Student: The target is a bovid yippee-like protein: VFRASAIKMGRIFLDHIGGTRLFSCANCDTILTNRSELISTRFTGATGRAFLFNKVVNLQYSEVQDRVMLTGRHMVRDVSCKNCNSKLGWIYEFATEDSQRYKEGRVILERALVRESEGFEEHVPSDNS

The starting binder is a nanobody: QVKLEESGGGLVQAGGSLRLSCAASERTFSDYLMAWFRQAPGAEREFVAVIGWDGGFTYYADSVKGRFTISRDNAKVTVYLQMNNLKREDTAVYFCAVLRDGGPGSRRDGIDYWGQGTQVTVSS

Backbone model:
């Protein structure tokens, strides 16, 4: 999706993703992603239920961490809100098993650390599921 | 108790097509990532394709990309695999699966449930 505008707040450059159902940082309400980017709600993080998203904006990233799981080795980075630095989840950088490679480049946001809200409709009345 | 039941397999000539179905016994599968795997004789199971909860996200193994299409109908609690331009190397037992994953504070990541499989045999 094309960003309509980029919002600059002091030294922080924030992106605008659009959409009708938005997810935002629970601490500062910075917009992170939308429901059309949601891949799965059945992940688990440190705070409980977590959501896997195809694309998320306005994040900052930790150093790479090596993680060994039942399904093999993964390399991940913690992700935090670009605006307020609150921890939000992680991004998958690499997975050794072919069955897990679909996650590479995709982001987990923990349900407890985000808010879901009504998005902005720019033009099209069409309904997305 | 969750059951996955695959169907639609059979014998087909190279270049042909088949459509596999995977019916689930529990409607909460509309919330899950669903996947197809396959296993040829003497080989480990290998990933084929995965589909996101609402069907908007799909991802394919390189060996089937462009030839196979995964889809789902959440009202029917069913996942499909349309297989076109079949090749001898596609011969395998095909399994439907539910995927899960865990985060940094969890060591749970894997596949929760498997079906019993359906045989696909591609003759030359």
């Amino acid at each position: 999706v094309f960003r309509a505008s980029a919002i600059k707040m002091g030294r922080i450059f924030l992106d605008h993703i659009g959409g009708t159902r938005l997810f935002s940082c629970a601490n500062c309400d910075t917009i992170l992603t939308n429901r059309s980017e949601l891949i799965s709600t059945r992940f688990t993080g440190a705070t409980g239920r977590a959501f896997l998203f195809n694309k998320v904006v306005n994040l900052q990233y930790s150093e790479v961490q090596d993680r060994v799981m039942l399904t093999g080795r993964h390399m991940v980075r913690d992700v935090s809100c670009k605006n307020c630095n609150s921890k939000l989840g992680w991004i998958y950088e690499f997975a050794t098993e072919d069955s897990q490679r679909y996650k590479e480049g995709r982001v987990i946001l923990e349900r407890a650390l985000v808010r879901e809200s009504e998005g902005f409709e720019e033009h099209v009345p069409s309904d997305n599921s | 108790q969750v059951k996955l039941e695959e169907s639609g397999g059979g014998l087909v000539q190279a270049g042909g097509s088949l459509r596999l179905s995977c019916a689930a016994s529990e409607r909460t599968f509309s919330d899950y990532l669903m996947a197809w795997f396959r296993q040829a004789p003497g080989a480990e199971r290998e990933f084929v394709a995965v589909i996101g909860w609402d069907g908007g996200f799909t991802y394919y193994a390189d060996s089937v990309k462009g030839r196979f299409t995964i889809s789902r109908d959440n009202a029917k609690v069913t996942v499909y695999l349309q297989m076109n331009n079949l090749k001898r190397e596609d011969t395998a037992v095909y399994f439907c699966a539910v995927l899960r994953d865990g985060g940094p504070g969890s060591r749970r990541d894997g596949i929760d449930y498997w079906g019993q499989g359906t045989q696909v045999t591609v003759s030359s």

With each chain numbered sequentially, how does the nanobody sit?

Tutor: The structures and changes in binding are all predictions, not measurements. The binder's Leu33, Val50, Phe57, Tyr59 and Leu99 gather around target Tyr102. Its Asp31, Tyr32, Trp53 and Asp101 line the target's loop from Leu38 to Thr44, while framework Phe37 and Phe47 rest against target Ser99.

Student: What comes of editing the binder's tryptophan 53 to glutamate and glycine 102 to asparagine?

Tutor: This mutant is favored by the calculation and becomes the incumbent, the design to build on. Trp53 lies against target Arg35, Leu38 and Ile39; Glu53 keeps the backbone bond to Ile39 and hydrogen-bonds to Ser40 and Thr41. Binder Asn102 loses glycine's backbone bond to target Tyr92 and only grazes the surface. This pair alone cannot tell us which edit helps.

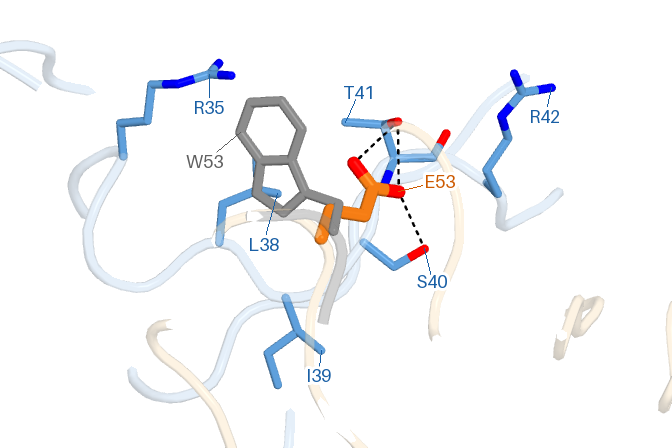
Tryptophan 53 to glutamate near target Ile39, Ser40 and Thr41, with the old side chain gray, the new orange and the target blue. These views use one predicted model apiece and draw its polar contacts as dashes; some don't hold up in repeat predictions, and the text doesn't count them.

Student: And phenylalanine 57 to methionine, in CDR2?

Tutor: It ranks far worse. The ring touches target Ile39, Asn54, Tyr102 and Arg106, whereas methionine keeps only Ile39 and Tyr102. A flexible chain probably cannot cover this patch as a flat ring does.

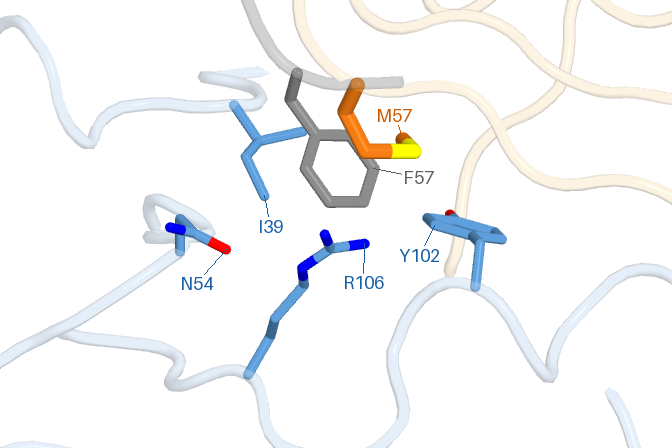
Phenylalanine 57 to methionine, with target Ile39, Asn54, Tyr102 and Arg106.

Student: What about tyrosine 59 to glutamine with aspartate 101 to glutamate?

Tutor: Together they are predicted to diminish binding greatly. In the incumbent, Tyr59 meets target Arg101 and Tyr102, and Asp101 meets target Phe43. The mutant cannot be placed reliably, so its contacts are unknown, and neither edit can be singled out.

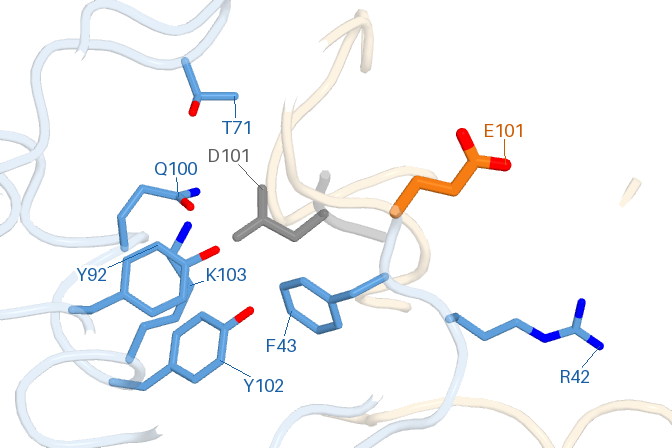
Aspartate 101 to glutamate, with target Arg42, Phe43 and Lys103.

Student: Aspartate 54 to asparagine?

Tutor: That gives a better predicted binder and a new incumbent. This CDR2 residue skims target Arg35 before the edit, and Ser36 and Leu38 as well afterward. Binder Leu99 also regains a contact with target Tyr102 lost in the first mutant. The edit removes a charge while keeping the shape, but such light contacts do not clearly explain the gain.

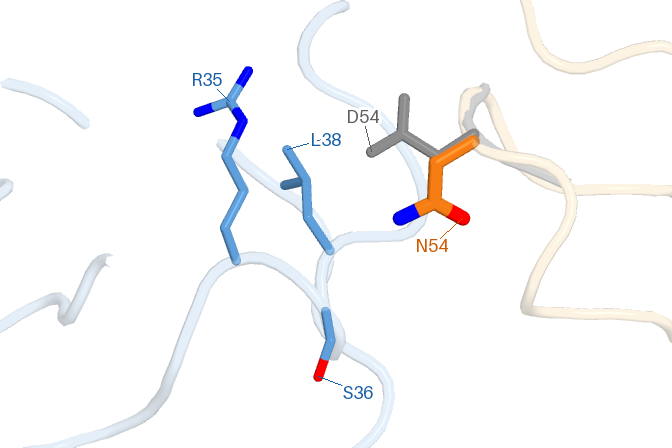
Aspartate 54 to asparagine, with target Arg35, Ser36 and Leu38.

Student: Suppose we revert glutamate 53 to tryptophan?

Tutor: The calculation strongly disfavors it. Tryptophan recovers contact with target Arg35 and Leu38 but gives up the hydrogen bonds to Ser40 and Thr41. This isolates position 53, and suggests that these hydroxyl-bearing residues reward a hydrogen-bond acceptor over bulk.

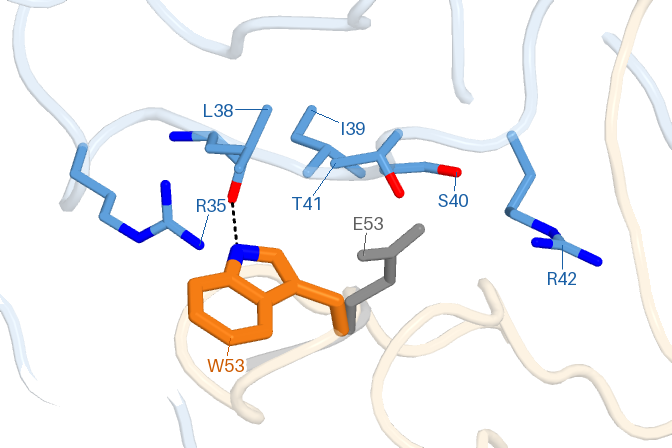
Glutamate 53 to tryptophan, with target Arg35, Leu38, Ser40 and Thr41.

Student: How does valine 50 to phenylalanine fare?

Tutor: It is a far poorer predicted binder. The new CDR2 ring reaches target Ile39 as well as Tyr102, but binder Phe57 loses its own contact with that tyrosine. Crowding is the likely cause.

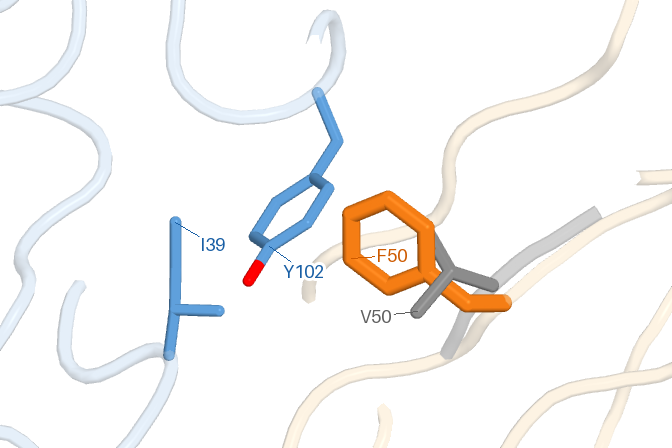
Valine 50 to phenylalanine, with target Ile39 and Tyr102.

Student: And valine 50 to isoleucine?

Tutor: It ranks about level with the incumbent, so valine stays. Both branched side chains touch target Tyr102, and the extra carbon seems to fit without finding another partner.

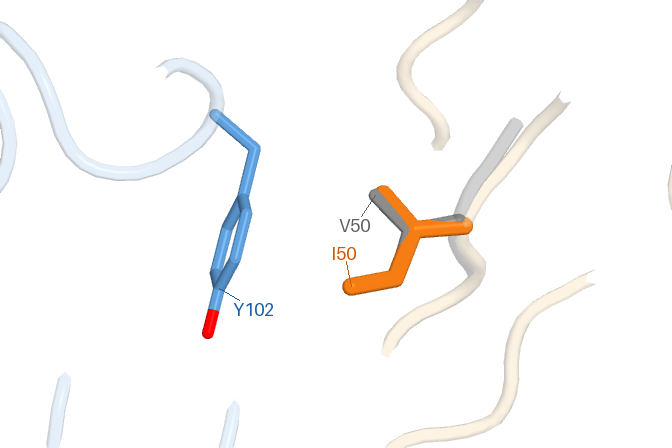
Valine 50 to isoleucine, with target Tyr102.

Student: What of glutamate 53 to tryptophan plus aspartate 101 to glutamate?

Tutor: The pair ranks far worse. Trp53 again forfeits the bonds to target Ser40 and Thr41. In CDR3, Glu101 trades aspartate's hydrogen bonds with target Thr44 for a bond to Thr71 and a salt bridge to Lys103. These do not rescue the mutant, but since tryptophan alone is costly, glutamate's own effect is unclear.

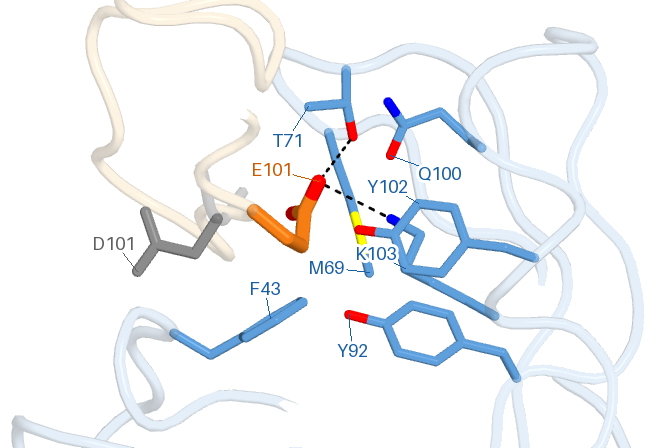
Aspartate 101 to glutamate, with target Phe43, Thr71 and Lys103.

Student: The binder's asparagine 102 to tyrosine?

Tutor: Predicted binding diminishes. Asparagine leans on target Met69 in the incumbent; tyrosine loses that and merely brushes Thr44. This part of CDR3 may have little use for a large ring.

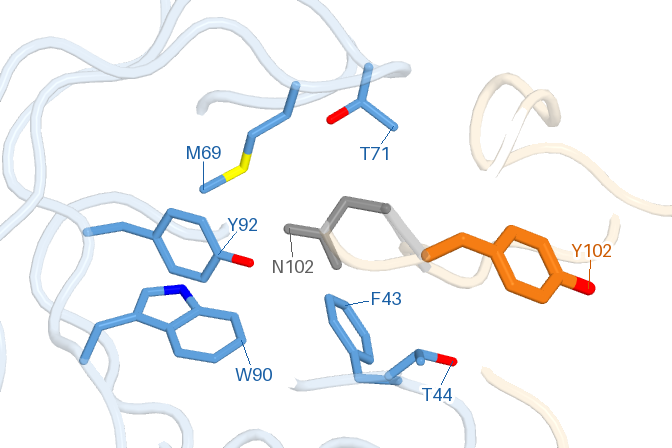
Asparagine 102 to tyrosine, with target Thr44, Met69 and Tyr92.

Student: What does phenylalanine 57 to tyrosine do?

Tutor: Predicted binding is essentially unchanged, and the incumbent stands. Tyrosine still lies against target Ile39, Asn54 and Arg106. It adds hydrogen bonds to Arg106 and the backbone of Tyr102, but no longer presses against Tyr102. Those gains may just offset the lost contact and the cost of taking a hydroxyl out of water.

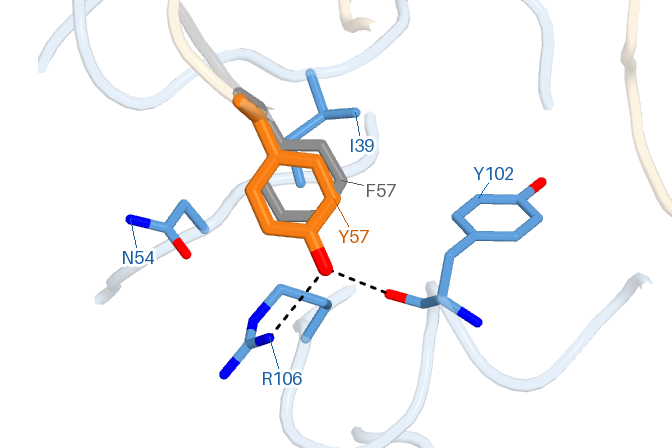
Phenylalanine 57 to tyrosine, with target Ile39, Asn54, Tyr102 and Arg106.

Student: And the binder's asparagine 102 to glycine?

Tutor: This reversion is predicted to boost binding, and it becomes the incumbent. Contact with target Met69 gives way to hydrogen bonds from glycine's backbone to target Gln100 and Tyr102. Having no side chain may let the loop settle closer, which fits glycine ranking above asparagine and asparagine above tyrosine. It also points to Glu53 as the source of the first mutant's gain.

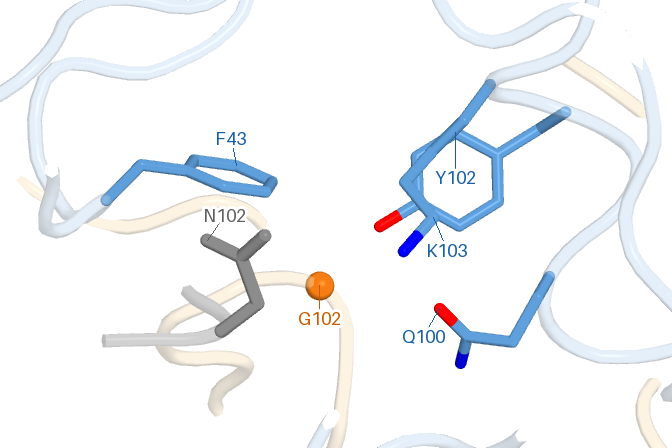
Asparagine 102 to glycine, with the old binder laid onto the new pose near target Gln100 and Tyr102.

Student: How about phenylalanine 57 to valine?

Tutor: It is heavily disfavored by the calculation. No trustworthy arrangement of the complex emerges, but valine is presumably too short to span target Ile39, Asn54, Tyr102 and Arg106 as the ring does.

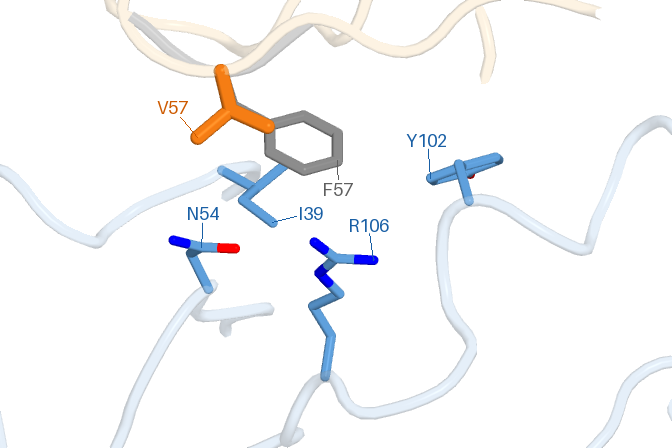
Phenylalanine 57 to valine, laid onto the incumbent's pose near target Ile39, Asn54, Tyr102 and Arg106.

Student: Tyrosine 32 to glutamine, together with glutamate 53 to tryptophan?

Tutor: That mutant is a much poorer predicted binder. Gln32 in CDR1 keeps tyrosine's contact with target Arg42, though binder Asp31 loses its backbone bond to that arginine. Trp53 again lacks the bonds to target Ser40 and Thr41, and new backbone bonds from binder Asp101 and Gly103 to target Thr44 do not compensate. Tryptophan could account for the drop, so Gln32 cannot be judged separately.

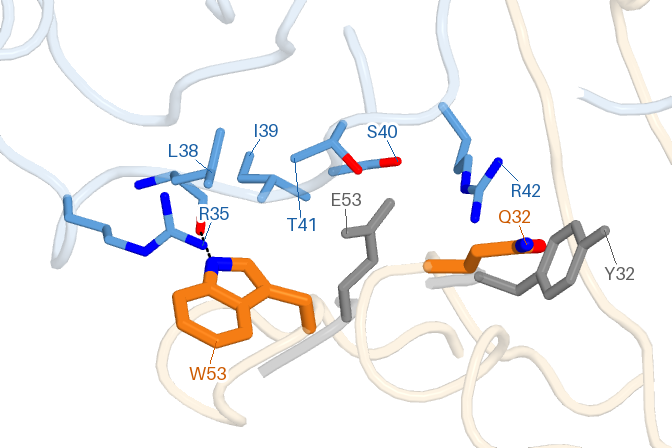
Glutamate 53 to tryptophan and tyrosine 32 to glutamine, with target Ser40, Thr41 and Arg42.

Student: What happens with aspartate 101 to serine?

Tutor: Predicted binding diminishes sharply. Aspartate hydrogen-bonds to both side chain and backbone of target Thr44, and its backbone pairs with that of Arg42. Serine retains only the contact with target Phe43. Shorter and uncharged, it apparently cannot hold that network together.

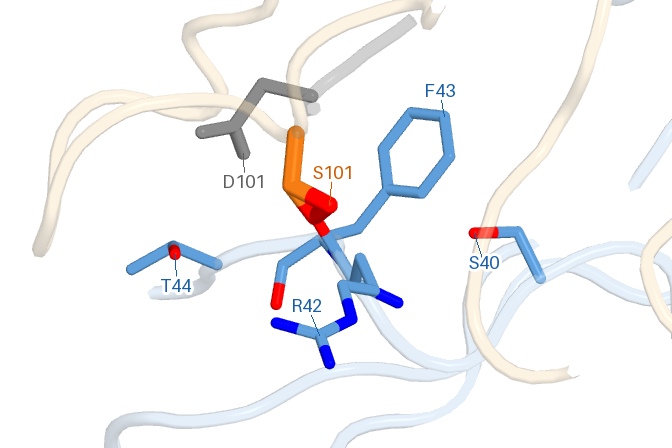
Aspartate 101 to serine, with target Arg42, Phe43 and Thr44.

Student: And phenylalanine 57 to leucine?

Tutor: It ranks far worse, with no dependable placement to compare against the ring's contacts. Leucine is sizable and hydrophobic, so greasiness alone seems insufficient. Among the residues tried here, only the aromatic ones hold up.

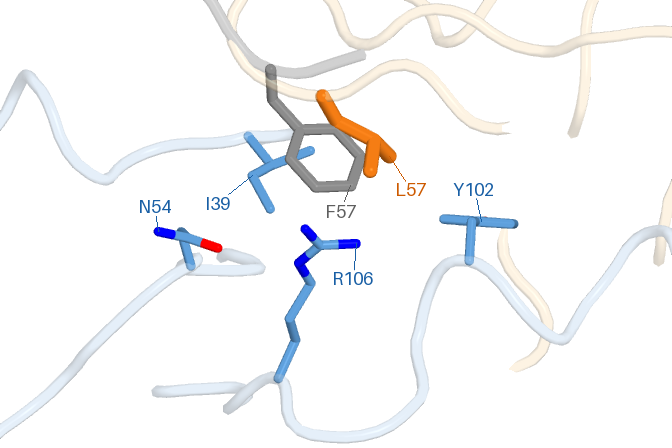
Phenylalanine 57 to leucine, laid onto the incumbent's pose near target Ile39, Asn54, Tyr102 and Arg106.

Student: Leucine 99 to alanine?

Tutor: The calculation disfavors it by a wide margin. Leucine only lightly touches target Arg42 and Tyr102 in the incumbent, and alanine makes no lasting contact. So small a loss hardly explains the outcome; perhaps leucine supports the shape of CDR3.

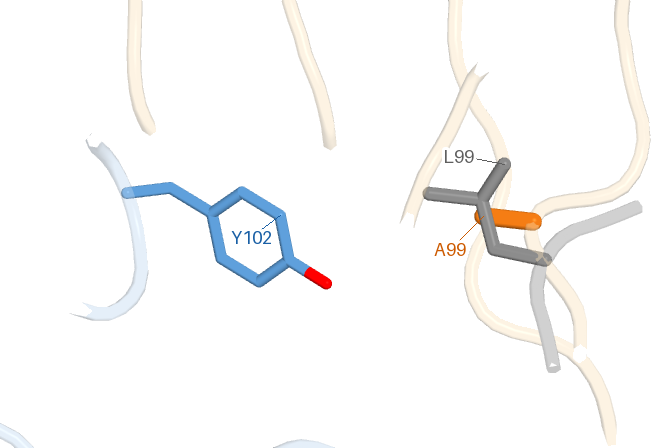
Leucine 99 to alanine, with target Tyr102.

Student: What about leucine 33 to asparagine?

Tutor: This is a far poorer predicted binder. Leucine in CDR1 nestles against target Ser40 and Tyr102, while the mutant's position on the target is too uncertain to read. A polar amide is plausibly a poor substitute for a hydrophobic chain beside that ring.

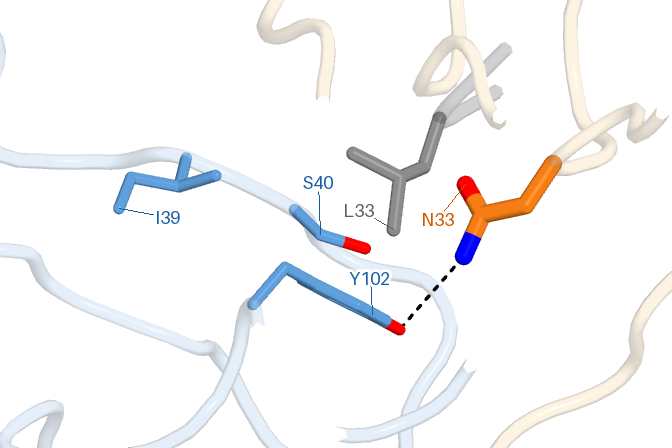
Leucine 33 to asparagine, with target Ile39, Ser40 and Tyr102.

Student: Which design comes out best overall?

Tutor: The one carrying tryptophan 53 to glutamate and aspartate 54 to asparagine, with Gly102 restored. It ranks far better than the start, and its interface is predicted with confidence: QVKLEESGGGLVQAGGSLRLSCAASERTFSDYLMAWFRQAPGAEREFVAVIGENGGFTYYADSVKGRFTISRDNAKVTVYLQMNNLKREDTAVYFCAVLRDGGPGSRRDGIDYWGQGTQVTVSS

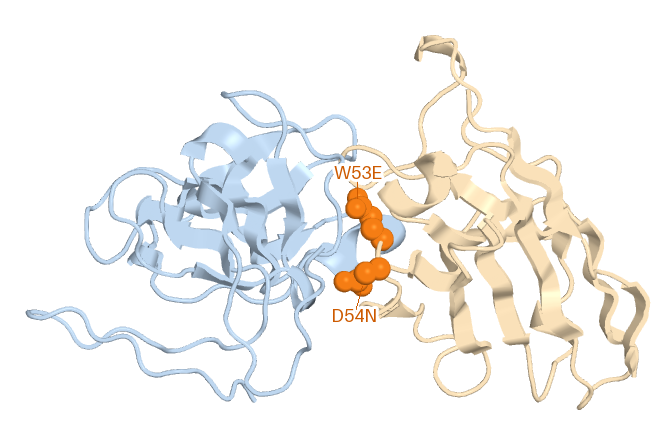
The whole final complex, with the target pale blue, the binder pale orange and the side chains that differ from the start as orange spheres.

Student: So what does this target want from a binder?

Tutor: Around target Tyr102, the predictions favor a snug, largely hydrophobic cluster: leucine at binder position 33, valine or isoleucine at 50, and phenylalanine or tyrosine at 57. Binder Tyr59 joins them, though it is never edited alone. Along the target's Ile39 to Thr44 loop, they favor hydrogen-bonding carboxylates, with Glu53 facing Ser40 and Thr41, and Asp101 facing Thr44. They also prefer neutral Asn54, Leu99 and a compact Gly102 in the binder.

The binder edits they disfavor are tryptophan at 53, a ring at 50 or 102, a nonaromatic residue at 57, a polar amide at 33, and shortening at 99 or 101.